# Shaping a nanobody against bacterial immunity protein 53

A single tryptophan sits in the site we are studying, on a helix flanked by strands and loops. It belongs to our target, immunity protein 53 of a polymorphic toxin system from Pseudomonadota, possibly just one domain of that protein.

Target sequence: MNDLIEALQDWYARQCNDTWEHSFGVEISNIDNPGWKIKITGASKRSILNTRIDRNETDWININADDTSFNAYGGPPNLQELLEAAVNWVHTAKNPDE

Starting nanobody (VHH): QVQLVESGGGLVQAGDSLRLSCAASGLISSIKVMGWFRQAPGREREFVASILKSIPFLYGTDSVKGRFAISRDNAKNTMYLQMNSLKPEDTAVYYCAANSRYNLEPKSDYWGQGTQVTVSS

Predicted complex (target, then binder):
Amino acid sequence: MNDLIEALQDWYARQCNDTWEHSFGVEISNIDNPGWKIKITGASKRSILNTRIDRNETDWININADDTSFNAYGGPPNLQELLEAAVNWVHTAKNPDE
Amino acid sequence: QVQLVESGGGLVQAGDSLRLSCAASGLISSIKVMGWFRQAPGREREFVASILKSIPFLYGTDSVKGRFAISRDNAKNTMYLQMNSLKPEDTAVYYCAANSRYNLEPKSDYWGQGTQVTVSS
Repeated sequence: MNDLIEALQDWYARQCNDTWEHSFGVEISNIDNPGWKIKITGASKRSILNTRIDRNETDWININADDTSFNAYGGPPNLQELLEAAVNWVHTAKNPDE
Repeated sequence: QVQLVESGGGLVQAGDSLRLSCAASGLISSIKVMGWFRQAPGREREFVASILKSIPFLYGTDSVKGRFAISRDNAKNTMYLQMNSLKPEDTAVYYCAANSRYNLEPKSDYWGQGTQVTVSS
């Protein structure tokens, strides 16, 4: 858990430049389904990801990300999995064109 | 210490399918992410796909996304890359990789030996 928090925090801190953070960032909130939402905006050259995993009524994941934004939803017990996916998405995908 | 053993490569015709396997052994509880890289002759190694438990990440172009799928059997500690509708440009050495962190980088913690995939037209 601490590794996930530190990795996400480090990414966010590296983006801040007195301009980017006024329009982009990381949001973590609850949804009334119930569950969790993680939204990340302002990235670049990330992997495209569209996945849905349904295990039962309370244990599920729905993630849609493009090369710049990440939108993940899950049930009440899925916060750690959503954080794992978010950290992977922001930190992986070294593009040969970079 | 983790060992990664790849299998499933070979010579196929354009349009064929192959499934690559990567079996992990050793201190596997420390592994957070597994994935595939490939390297074609004269090209730099490129990321193909990764997987966190059962959540796949596909990198690259739309052509890879619609044709390749990654999966993981956690009970067998084995990752698979299903490659469909293969094209000559998919010819490369495919490498299995793993990290104890939640990301993959060119300097991943563990690498397999590579398996050759050759797609003839």

Every structure and binding verdict here comes from computation, not experiment. Numbering runs sequentially along each chain, without an antibody scheme, and all mutations are in the binder. Each trial modifies the best design so far and is compared with it.

## Trial 1

What happens when Y102N+L104Y changes two residues in the binder's CDR3 loop?

Prediction: Binding is much weaker. Tyr102 originally packs against the target's Leu4, Glu84 and Val87, and its backbone hydrogen-bonds to Asn88. The backbone of Leu104 bonds to target Thr92. The variant has no reliable modelled pose, and we cannot separate the two mutations.

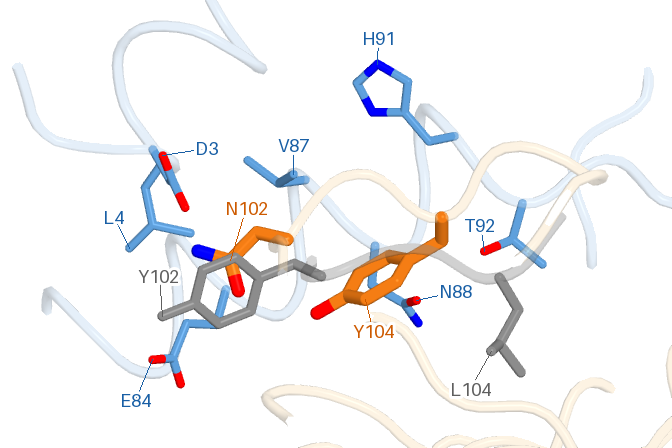
Y102N+L104Y near target Leu4, Glu84, Asn88 and Thr92, with old side chains gray, new ones orange and target residues blue. Dashes in these pictures mark polar contacts in a single prediction; a bond that most other predictions lack is treated as absent in the text.

## Trial 2

How does P56I, in CDR2, affect the complex?

Prediction: Affinity decreases. Pro56 only grazes the target's Leu49 and Thr51, yet isoleucine leaves the binder's placement uncertain. Proline's rigid ring may help shape the loop.

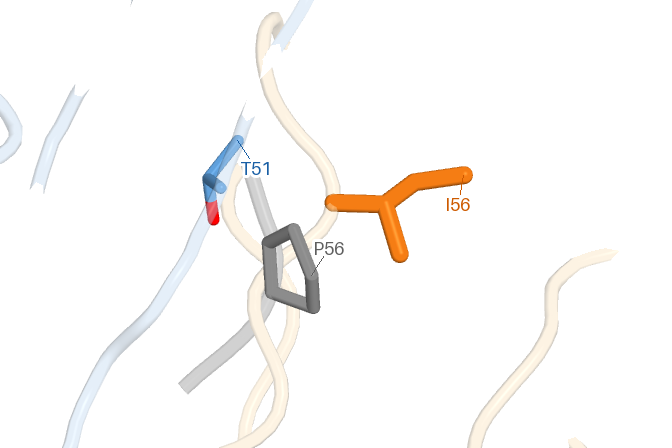
P56I beside target Thr51.

## Trial 3

What do you expect from Y102M+E105D in CDR3?

Prediction: The variant comes out far behind, with no dependable pose. Glu105 has no lasting target contact, whereas Tyr102 lies against Leu4, Glu84 and Val87. Flexible methionine may substitute poorly for a flat ring, though the aspartate could also contribute.

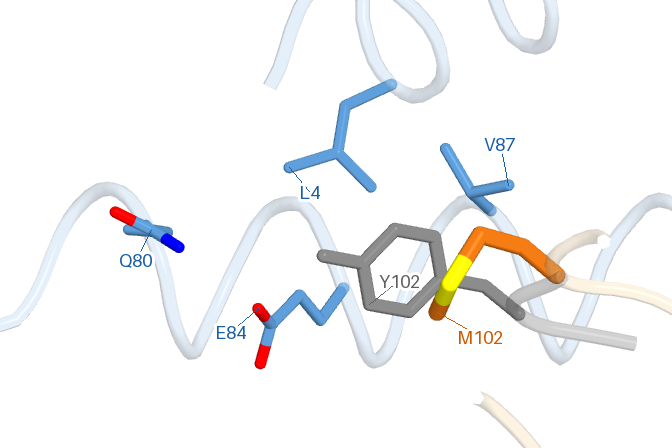
Y102M near target Leu4, Glu84 and Val87.

## Trial 4

Where does L52H+Y102L, spanning CDR2 and CDR3, leave us?

Prediction: This is a much poorer binder, and it cannot be placed with confidence. Leu52 and Tyr102 both contact the target's Glu84 and Asn88, so the pair alters two contacts with one helix.

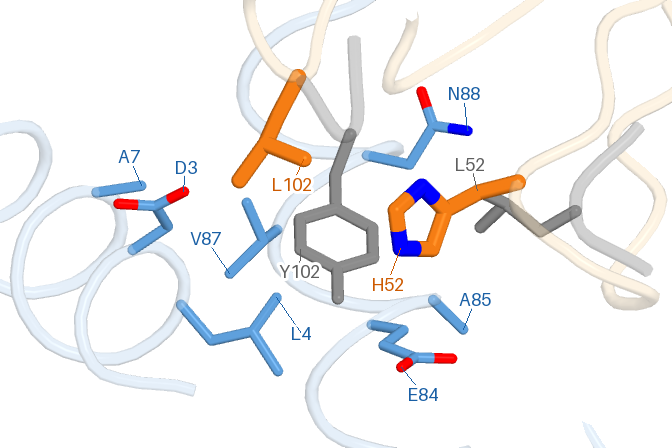
L52H+Y102L around target Leu4, Glu84 and Asn88.

## Trial 5

What does I28T do in CDR1?

Prediction: Affinity increases, and I28T is carried forward. Neither isoleucine nor threonine here contacts the target steadily. Elsewhere, the binder's framework Arg45 gains packing, a backbone hydrogen bond and a salt bridge with target Asp97. The local contacts do not explain this change.

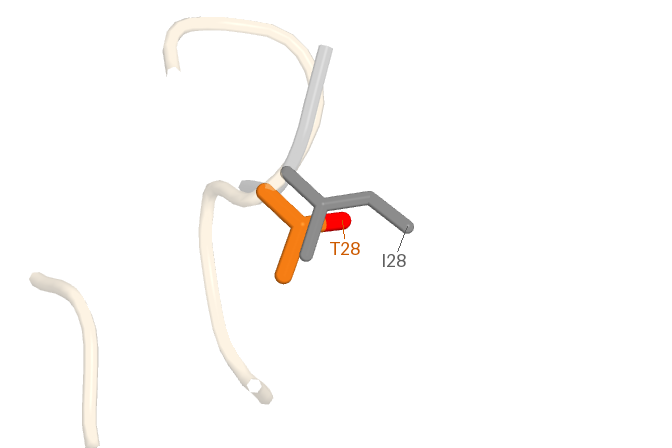
I28T, with no target residue close enough to draw.

## Trial 6

F57Y adds a hydroxyl to a CDR2 ring; what follows?

Prediction: Binding is weaker. Phe57 packs against the target's Leu49, Ala85 and Asn88. Tyrosine gives this up for a hydrogen bond from its backbone to Thr51, and binder Arg45 stops packing on Asp97. The largely nonpolar patch probably accommodates a hydroxyl poorly.

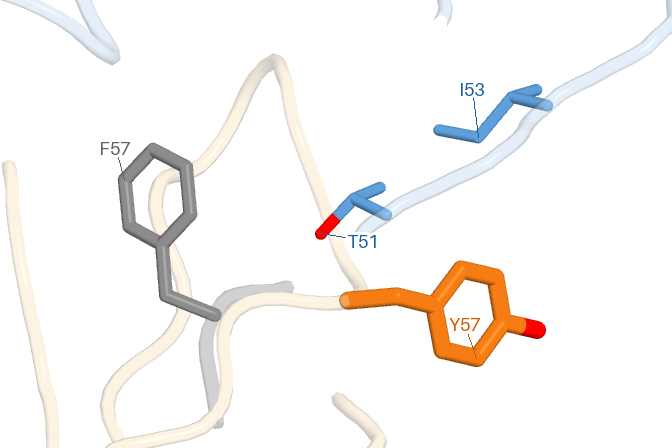
F57Y near target Thr51 and Ile53, with the old binder laid onto the new pose.

## Trial 7

How does P106S fare in CDR3?

Prediction: Affinity decreases. Pro106 rests against the target's Pro96, while serine finds no steady partner. Binder Arg45 also loses its contacts with Asp97, suggesting a looser hold on the target's tail.

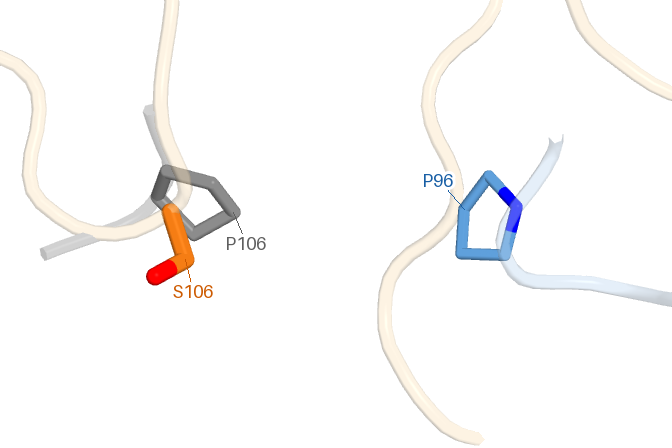
P106S beside target Pro96.

## Trial 8

What is the effect of L52R+Y59G in CDR2?

Prediction: Binding is far weaker, with no trustworthy pose. Leu52 packs on target Glu84, while Tyr59 lies against Ser47 and Leu49 and hydrogen-bonds to Asn88. Arginine adds bulk and charge, and glycine removes a side chain; either could be responsible.

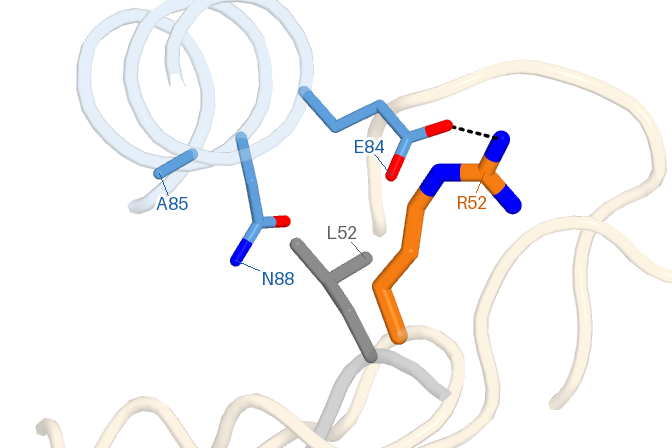
L52R near target Glu84, Ala85 and Asn88.

## Trial 9

What about L52K alone, next to the target's Glu84?

Prediction: The variant falls far behind. Lysine could in principle pair with glutamate, but leucine's packing gives way to an uncertain pose. Leucine probably lies against the nonpolar stem of Glu84, where a charge is unhelpful.

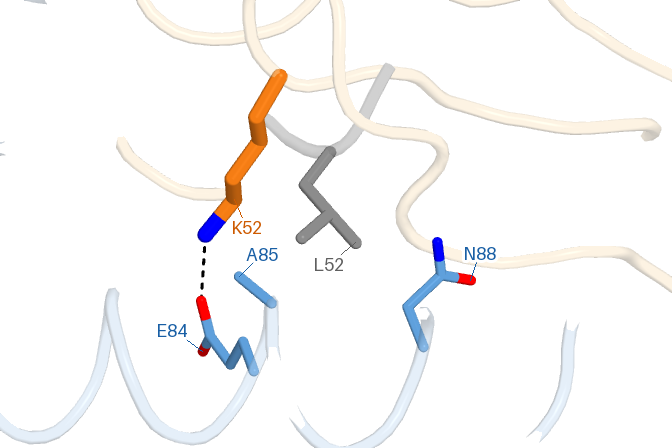
L52K near target Glu84, Ala85 and Asn88.

## Trial 10

How does L52H behave by itself?

Prediction: Affinity decreases sharply. Replacing leucine's contact with target Glu84 by a polar ring again leaves no reliable pose, consistent with a preference for compact, nonpolar chemistry. Trial 4's setback therefore tells us little about Y102L.

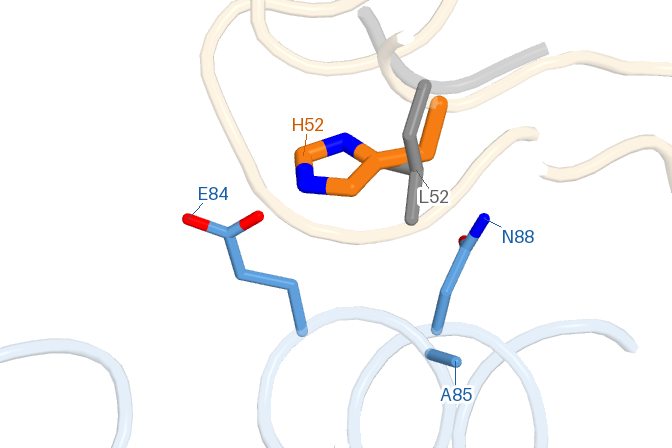
L52H near target Glu84, Ala85 and Asn88.

## Trial 11

What comes of I55R+F57Y in CDR2?

Prediction: This is a far poorer binder, with no settled placement. Ile55 packs against the target's Ile53, Ile61 and Glu81, and Phe57 against Leu49, Ala85 and Asn88. F57Y alone already weakens predicted binding; a charge beside two isoleucines plausibly adds to the cost.

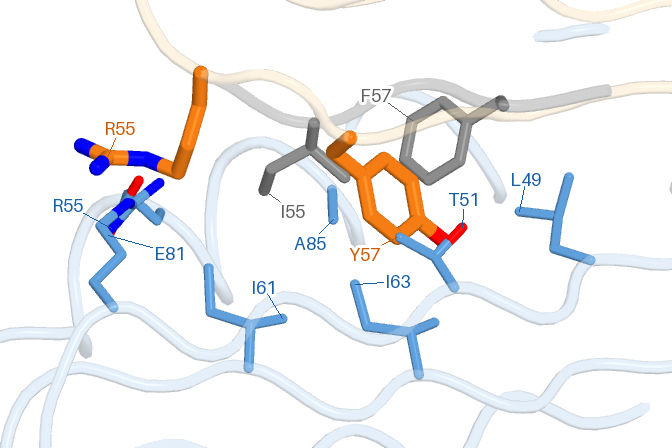
I55R+F57Y near target Leu49, Ile61, Glu81 and Ala85, with the variant laid onto the earlier pose.

## Trial 12

F57L replaces the ring with a branched chain; how does it compare?

Prediction: Binding is weaker. Leucine keeps the contacts with target Leu49 and Ala85 but loses Asn88, and binder Arg45 parts from Asp97. Taken with trial 6, this suggests that both phenylalanine's size and its nonpolar character matter.

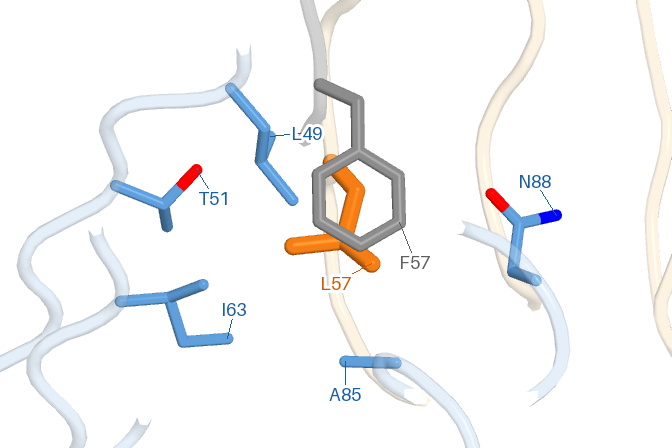
F57L among target Leu49, Ala85 and Asn88.

## Trial 13

What should we expect of L58F+Y102D?

Prediction: Affinity drops steeply, and the pose is unresolved. Binder Leu58 only brushes the target's Ile48 and Leu49, while Tyr102 packs on Leu4 and Glu84. Aspartate may be repelled by Glu84, although its effect is not isolated.

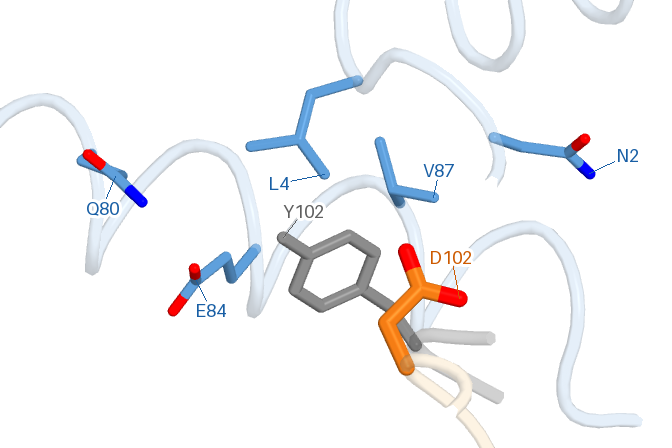
Y102D near target Leu4, Glu84 and Val87.

## Trial 14

And what does L58M do in CDR2?

Prediction: Binding is much weaker. Methionine brushes target Ile48 and Leu49 just as leucine does, so local contacts offer no explanation. Farther away, binder Arg45 loses its packing and salt bridge with Asp97, and Pro106 leaves target Pro96.

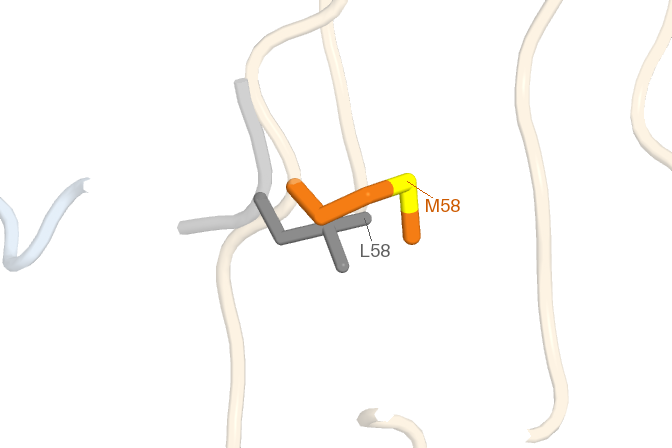
L58M, with no target residue close enough to draw.

## Trial 15

How does the target respond to N103Y in CDR3?

Prediction: Affinity increases greatly, and N103Y joins the best design so far. Asn103 packs on target His91 and hydrogen-bonds to its backbone. Tyrosine loses that bond but packs against both His91 and Val87. Covering more of the helix with a broad ring apparently outweighs the loss.

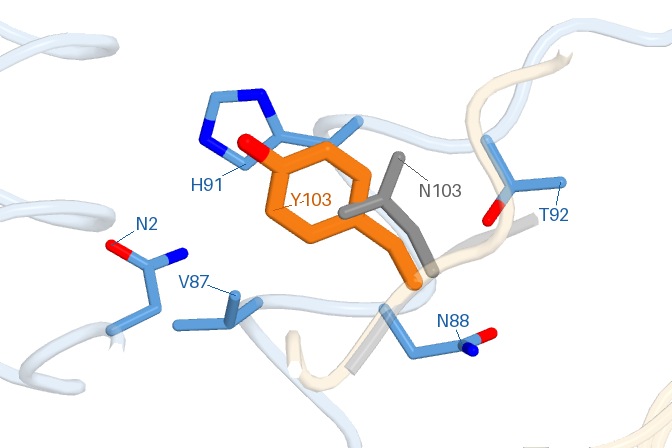
N103Y near target Val87 and His91.

## Trial 16

What happens with two serines, V33S+P56S, in CDR1 and CDR2?

Prediction: The variant comes out behind. Position 33 loses its faint contact with target Asn88, while position 56, previously without a steady partner, now grazes Thr51. These small differences explain little, though altered loop shape is possible.

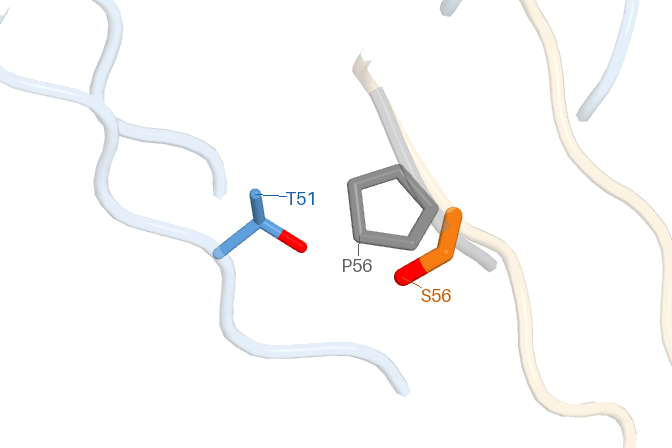
P56S beside target Thr51.

## Trial 17

What do two leucines, Y59L+P106L, bring?

Prediction: Binding is stronger, and both mutations are kept. Tyr59's hydrogen bond to target Asn88 gives way to leucine packing against Ser47, Leu49, Asn88, Trp89 and Thr92. Binder Phe57 gains contact with Ile63, and the Gly60 backbone bonds to Ser47.

Meanwhile, binder residues 106 and Phe37 lose target Pro96, and Arg45 loses its salt bridge. Binder Glu44 also no longer sits near the like-charged target Glu98. A closer CDR2 fit could explain the gain, but neither mutation is tested alone.

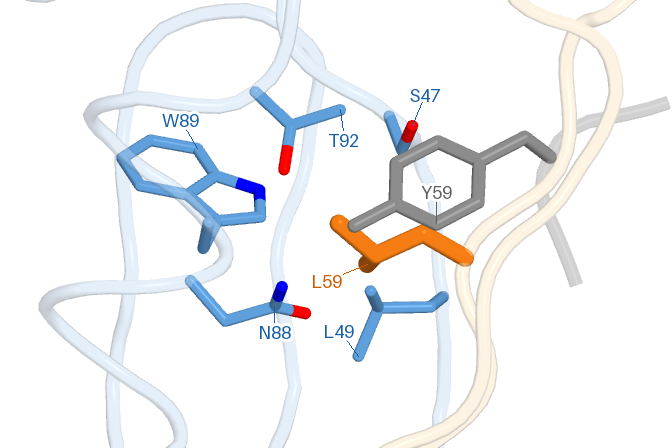
Y59L among target Ser47, Leu49, Asn88, Trp89 and Thr92.

## Trial 18

What if we exchange side chains with L59Y+Y103L?

Prediction: Affinity decreases markedly, and the pose shifts. Tyr59 hydrogen-bonds to the backbone of target Ala85 and keeps most of leucine's contacts, but loses Thr92. Leu103 still touches Val87 and His91, presumably covering less than the ring. Binder Ile55 loses Ile61, while Lys65 gains Ile48. Either mutation could drive the decline.

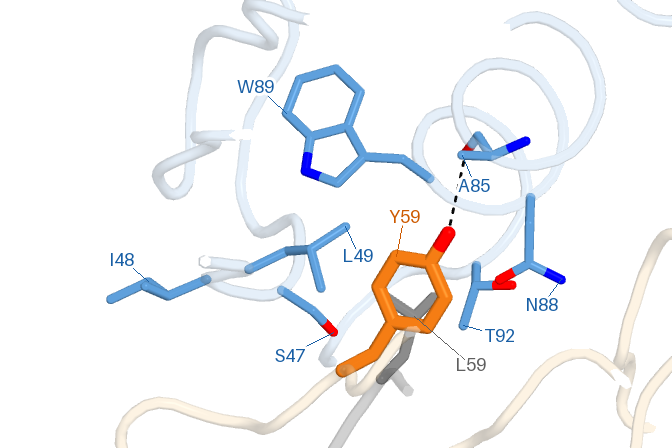
L59Y near target Leu49, Ala85, Trp89 and Thr92.

## Trial 19

How does L52K fare in the current background?

Prediction: Binding is far weaker again. Leu52 now packs on target Glu84 and Asn88, and lysine leaves no dependable pose. The mutations gained since trial 9 do not appear to make room for a charge here.

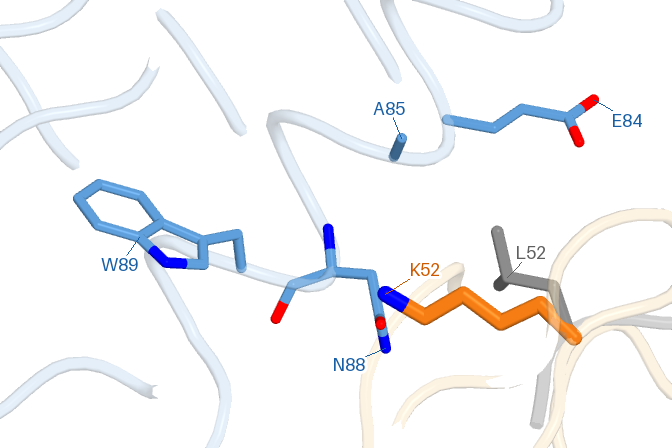
L52K near target Glu84, Asn88 and Trp89, with the variant laid onto the earlier pose.

## What this target wants from a binder

The best design overall comes from trial 17 and carries I28T+Y59L+N103Y+P106L. It is a far better predicted binder than the starting nanobody, with a confidently modelled interface.

Final sequence: QVQLVESGGGLVQAGDSLRLSCAASGLTSSIKVMGWFRQAPGREREFVASILKSIPFLLGTDSVKGRFAISRDNAKNTMYLQMNSLKPEDTAVYYCAANSRYYLELKSDYWGQGTQVTVSS

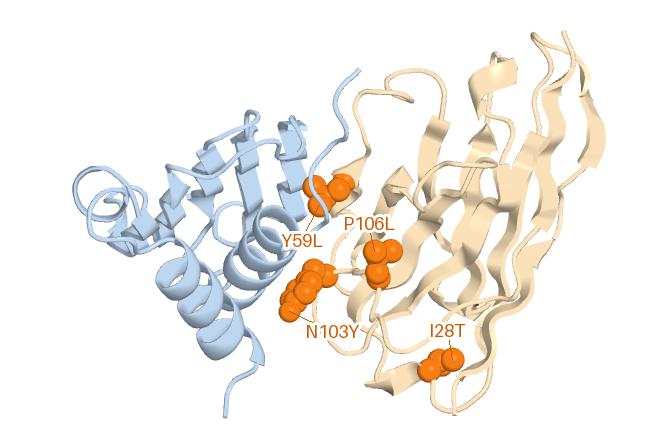
The final complex, with the target pale blue, the binder pale orange and side chains that differ from the start as orange spheres.

The predictions favor a largely nonpolar CDR2 face against the target's helix and neighboring strands. That means Leu52 on Glu84 and Asn88, Ile55 against Ile53, Ile61 and Glu81, and Phe57 among Leu49, Ile63, Phe70 and Ala85. Leucine at binder position 59 suits the patch around Trp89, though its support comes only from paired mutations.

In CDR3, they favor aromatic rings: Tyr103 over the target's Val87 and His91, and Tyr102 against Leu4 and Glu84. Every variant replacing Tyr102 falls far behind in the prediction, but each also carries another mutation.

The modelled results argue against charged or polar residues at binder position 52, and against a hydroxyl or smaller side chain at 57. They also favor retaining Pro56 and Leu58 and adopting Thr28, even though these residues make little or no direct contact with the target.